# Mutating a nanobody against a bacterial DUF2442 protein

The target was a bacterial DUF2442 domain-containing protein, or possibly one domain of it: MNPRVKDVKPNQDYTITLTFDNNEVKIFDMKPYLNKGIFEELNDINLFNTVKPFLGSIQWKNGQDLCPDTLYLDSKSLTKVSS

The starting nanobody was: QVQLVESGGGLVQAGGSLRLSCAASGITSSIVNMGWYRQAPGKERELVAGISRRSGRTYYADSVKGRFTISRDNAKNTVYLQMNSLKPEDTAVYYCAAQSADYWDDLYWGQGTQVTVSS

The site spanned target strands around Phe54 and Gln59, loops carrying Leu55, Lys61 and Asp65, and helical residues including Ile38, Glu41 and Pro68.

All structures and binding effects here were computed, not measured. Each mutant was made from, and compared with, the best design so far, called the reference. Mutations are always in the nanobody, and numbering is sequential along each chain.

## R54N + R57Y

The starting nanobody could not be placed reliably on the target, so these CDR2 arginines had no known partners. Replacing both was predicted to weaken binding. The mutant's placement was also uncertain, leaving the cause open.

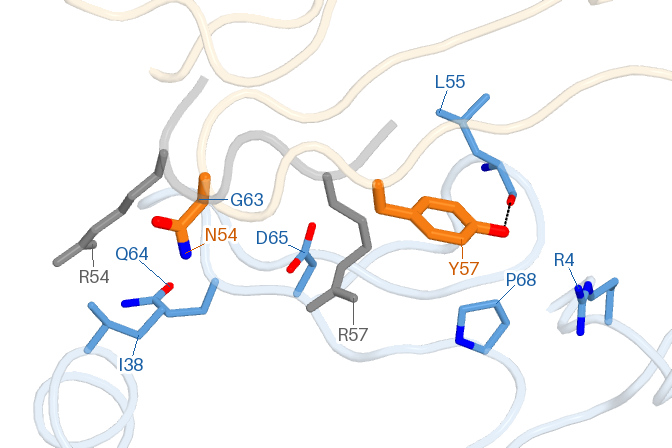
R54N + R57Y near target Ile38, Leu55 and Asp65, with old side chains gray, new ones orange and target residues blue. Only one of the repeated predictions is pictured each time, with dashes for its possible hydrogen bonds; the description keeps to bonds found in a majority of the models.

## N33G + G50L

This pair removed a side chain in CDR1 and added one in CDR2, at positions without established contacts. The mutant came out behind in the prediction, with no dependable structure to explain why.

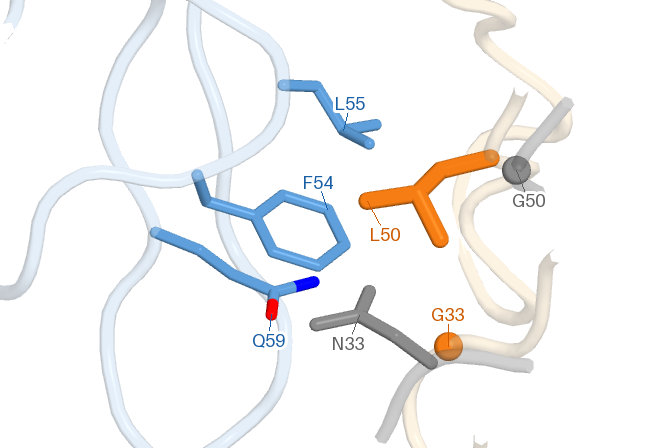
N33G + G50L with target Phe54, Leu55 and Gln59.

## A101S

Ala101 in CDR3, its partners unknown, gained a hydroxyl. Predicted binding was about the same, and the pose remained unresolved.

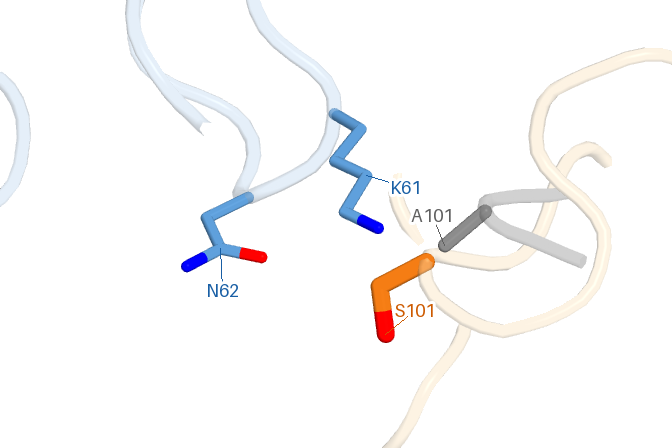
A101S beside target Lys61 and Asn62.

## V32H + D105T

Neither Val32 in CDR1 nor Asp105 in CDR3 had assignable contacts. Changing both left the prediction roughly level and the docking uncertain.

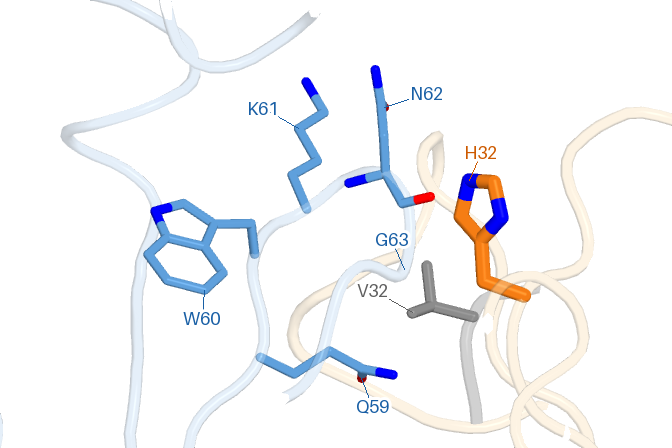
V32H near target Gln59, Trp60 and Lys61.

## Q99N

Gln99 in CDR3, also without known partners, was shortened by one methylene. This mutant was predicted to bind more tightly and became the reference. A credible pose emerged, with Asn99 hydrogen-bonded to target Lys52. The shorter amide may have fitted the space better.

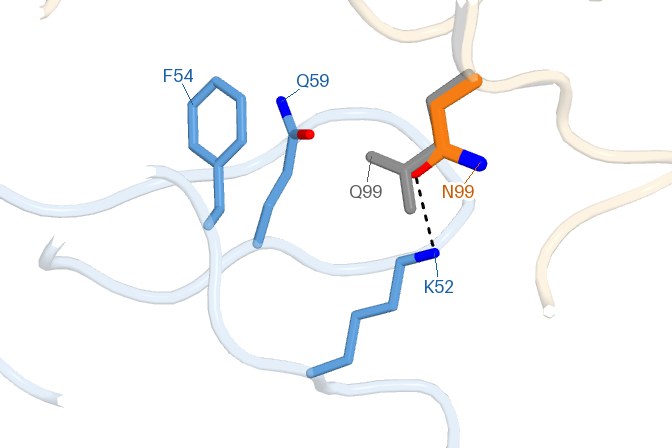
Q99N with target Lys52, Phe54 and Gln59.

## S52L + Y59L

In CDR2, Ser52 touched target Phe54 and hydrogen-bonded to target Gln59 and Asp65, while Tyr59 rested on target Leu55. The double mutant was a far better predicted binder, and both leucines were carried forward.

Leu52 kept the serine's partners without the hydrogen bonds, and Leu59 reached target Phe54, Leu55 and Pro68. Framework Leu47 also met target Phe54, although Val32 left target Gln59. Fuller coverage of the hydrophobic patch probably helped, but neither mutation was tested alone.

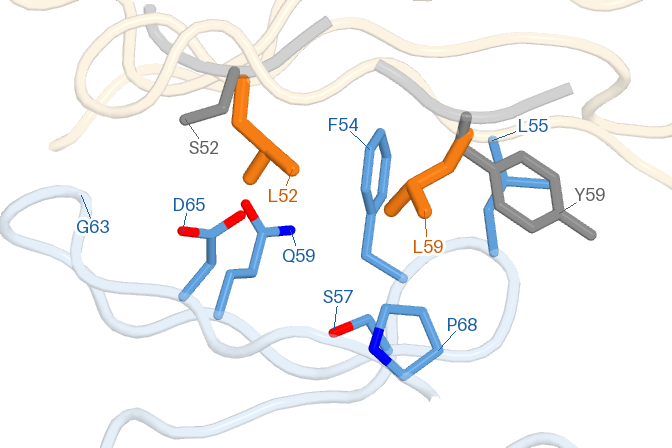
S52L + Y59L among target Phe54, Leu55, Gln59, Asp65 and Pro68.

## L59I + A101H

Leu59 lay against target Phe54, Leu55 and Pro68, while Ala101 grazed target Lys61. The mutant fell far behind in the prediction. His101 leaned on target Lys61, but Ile59 lost target Pro68. Leu47 also left target Phe54, and the Asn99 hydrogen bond disappeared. Either mutation could have disturbed the fit.

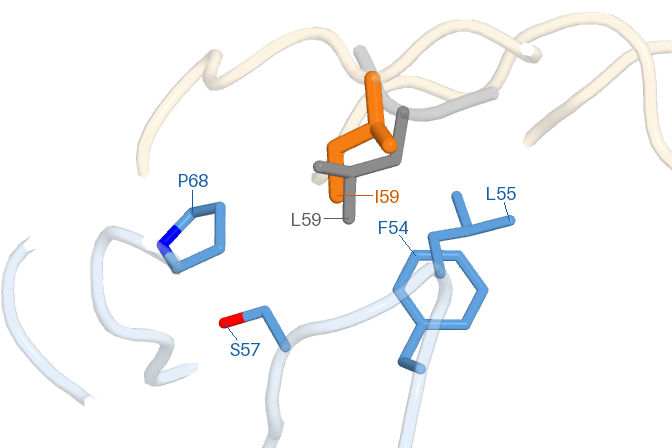
L59I with target Phe54, Leu55 and Pro68.

## L52Y

Leu52 sat against target Phe54, Gln59 and Asp65. With tyrosine there, the nanobody was predicted to bind more weakly. Tyr52 hydrogen-bonded to the target's Phe54 backbone and touched its Leu55, but the nanobody's Leu47 and Leu59 both lost target Phe54. Asn99 switched its hydrogen bond from target Lys52 to Gln59. In this pose, the larger ring seemed to cost its neighbours their packing.

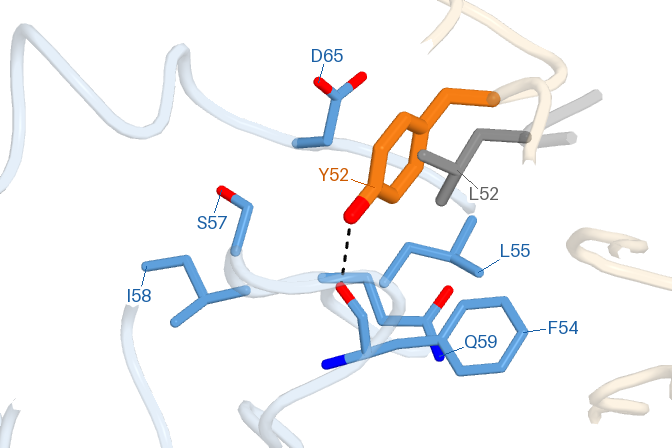
L52Y beside target Phe54, Leu55, Gln59 and Asp65.

## R57E

Arg57 formed a salt bridge with target Asp65 and lay along target Cys67. Reversing its charge produced a much poorer predicted binder. Glu57 only brushed target Cys67 and Pro68, and nanobody residues 47, 52 and 59 each lost a contact. The acid could not pair with target Asp65, which probably loosened CDR2.

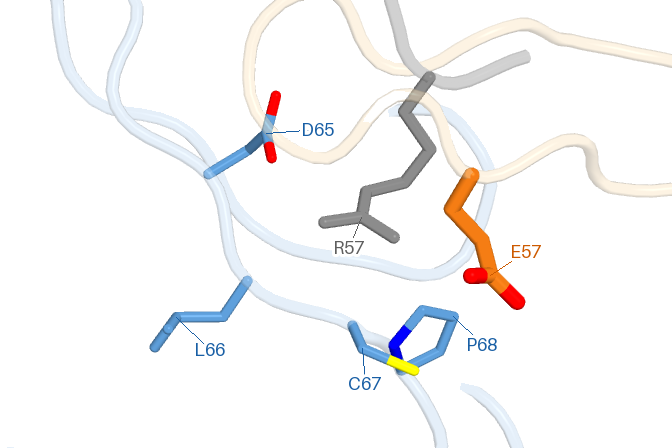
R57E near target Asp65, Cys67 and Pro68.

## V32T + L52I + S55R

Val32 skimmed the target around Lys61, Leu52 contacted target Phe54, Gln59 and Asp65, and Ser55 hydrogen-bonded to that aspartate. The triple mutant came out behind in the prediction.

Thr32 bonded to the target's Lys61 backbone, Ile52 added target Gly63, and Arg55 touched target Ile38 and formed a salt bridge with target Asp65. Asn99 lost its hydrogen bond, but the contacts otherwise looked favorable and did not readily explain the result.

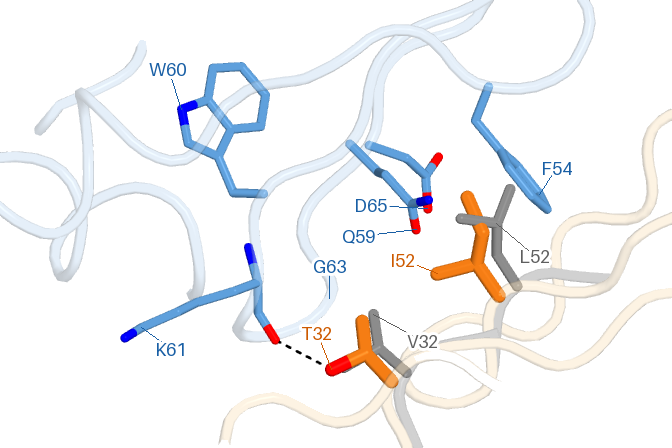
L52I and V32T with target Phe54, Gln59, Lys61 and Asp65.

## L52D + R57F + L59D

Leu52 and Leu59 covered target Phe54, and Arg57 paired with target Asp65. Changing all three was predicted to weaken binding greatly. Asp52 hydrogen-bonded to target Gln59 but approached the like-charged target Asp65. Phe57 settled on target Leu55, while Asp59 paired with target Arg4. Leu47 lost target Phe54 and Leu55, and Arg54 lost target Ile38. Charge repulsion and poorer hydrophobic cover probably outweighed the new bonds.

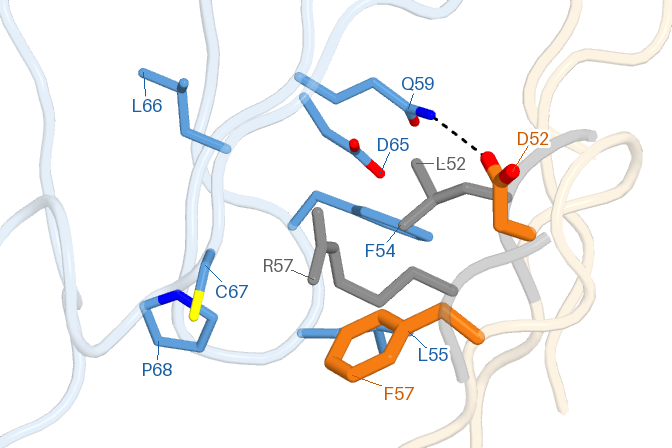
L52D and R57F near target Phe54, Leu55 and Asp65.

## L59I

Leu59, which spanned target Phe54, Leu55 and Pro68, was now changed alone. The result was a far poorer predicted binder. Ile59 retained only target Leu55, and Leu52 slipped off target Gln59. Isoleucine branches closer to the backbone, which apparently suited this pose badly.

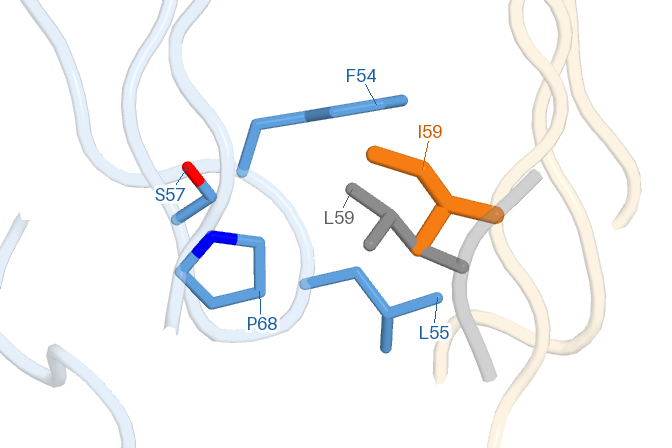
L59I alone, with target Phe54, Leu55 and Pro68.

## R54Q

Arg54 lay across target Ile38 and Gly63, formed a salt bridge with target Glu41 and hydrogen-bonded to the target's Asn62 backbone. Glutamine put the mutant far behind in the prediction. It preserved the packing but neither polar interaction, and Leu52 lost target Gln59. Arginine's charge and reach both seemed to matter.

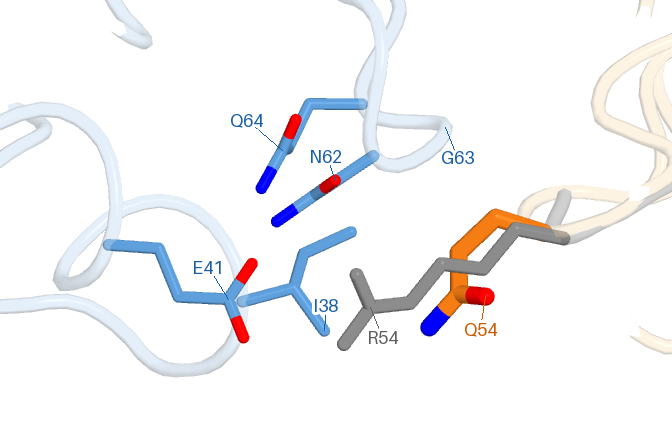
R54Q with target Ile38, Glu41, Asn62 and Gly63.

## L52Y + L59I + W104Q

Leu52 and Leu59 shared target Phe54. Trp104 in CDR3 contacted target Lys52, Gln59, Trp60 and Lys61, with hydrogen bonds to target Thr50 and Lys52. This mutant was predicted to bind more tightly and became the reference.

The pose shifted, and Gln104 had no consistent partner. Tyr52 hydrogen-bonded to the target backbone at Phe54 and Ser57, while Ile59 met target Gly56 and Pro68. Asn33 and framework Tyr37 gained hydrogen bonds to the target backbone at Gly63 and Leu55, respectively. Leu47 left target Phe54, and Asn99 released target Lys52.

L52Y and L59I had each lowered predicted binding alone, so their value depended on context. Removing the bulky tryptophan may have allowed a pose that suited them, but W104Q was never isolated.

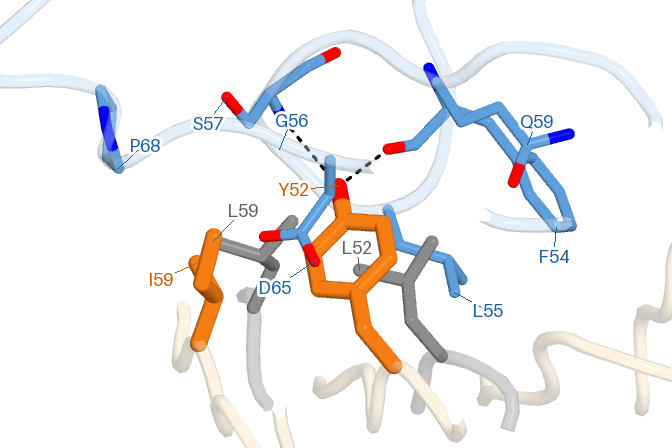
L52Y and L59I with target Phe54, Leu55, Gly56, Ser57 and Pro68.

## S55N + N99Q + A101W

Ser55 hydrogen-bonded to target Asp65. Asn99 touched target Phe54 and Gln59, and both it and the Ala101 backbone hydrogen-bonded to target Lys61. The mutant was predicted to bind far more weakly and could no longer be placed reliably. All three side chains grew, so crowding was plausible, though no single mutation could be blamed.

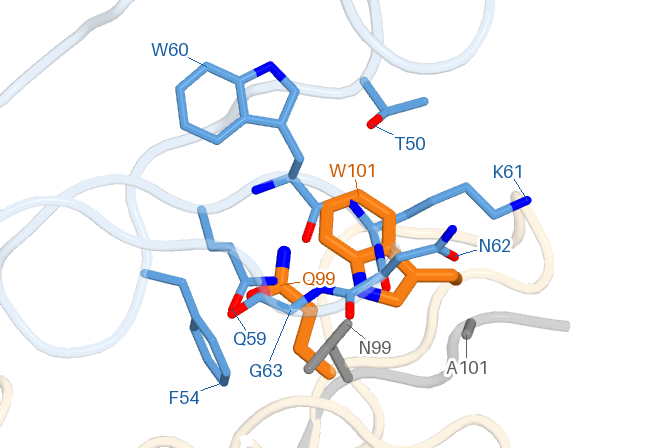
N99Q and A101W laid onto the earlier design's pose, near target Phe54, Gln59 and Lys61.

## A97N

Ala97, at the base of CDR3, rested against target Phe54. Asparagine made a much poorer predicted binder, with no trustworthy pose. A larger, polar group probably fitted badly against the aromatic ring.

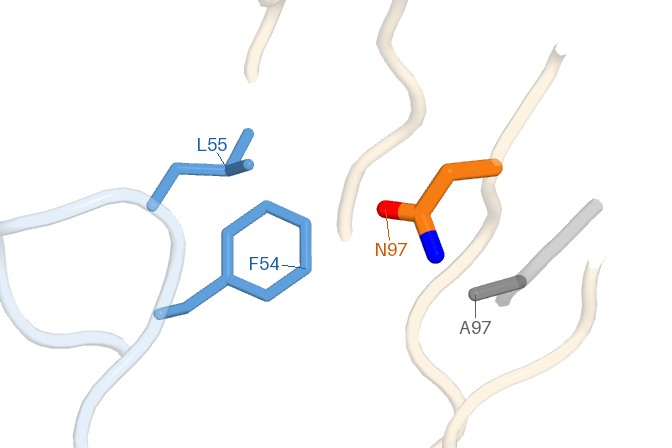
A97N beside target Phe54 and Leu55.

## The final design

The best design carried L52Y + Y59I + Q99N + W104Q. It had a confidently modelled interface and was predicted to bind far more tightly than the start.

Its sequence was: QVQLVESGGGLVQAGGSLRLSCAASGITSSIVNMGWYRQAPGKERELVAGIYRRSGRTIYADSVKGRFTISRDNAKNTVYLQMNSLKPEDTAVYYCAANSADYQDDLYWGQGTQVTVSS

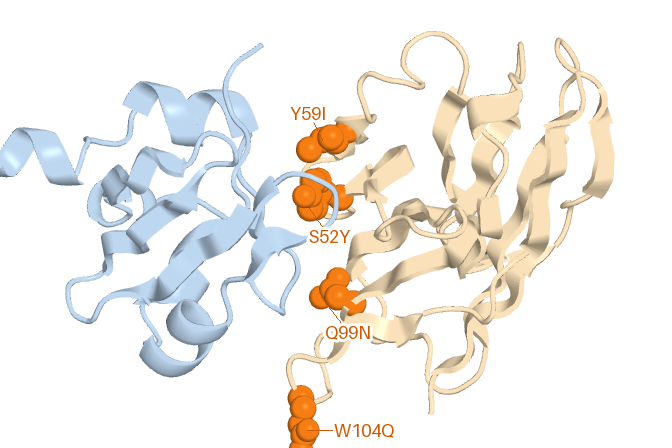
The final complex, with the target pale blue, the nanobody pale orange and side chains that differ from the start as orange spheres.

## What the predictions favor

The predictions favor close cover of target Phe54, supplied in the final design by Asn33, Tyr37, Ala97, Asn99 and Leu107, with Leu47 and Tyr52 over target Leu55. They support a small nonpolar side chain at nanobody position 97 and asparagine over glutamine at 99.

The target's acids call for positive partners: Arg54 for target Glu41, and Arg57 for target Asp65, which also accepts a hydrogen bond from Ser55.

Nanobody positions 52 and 59 favor largely hydrophobic side chains matched to the pose: two leucines with Trp104, or tyrosine and isoleucine with Gln104. The predictions argue against placing acids near target Asp65, removing either arginine, or judging a mutation by its new contacts alone.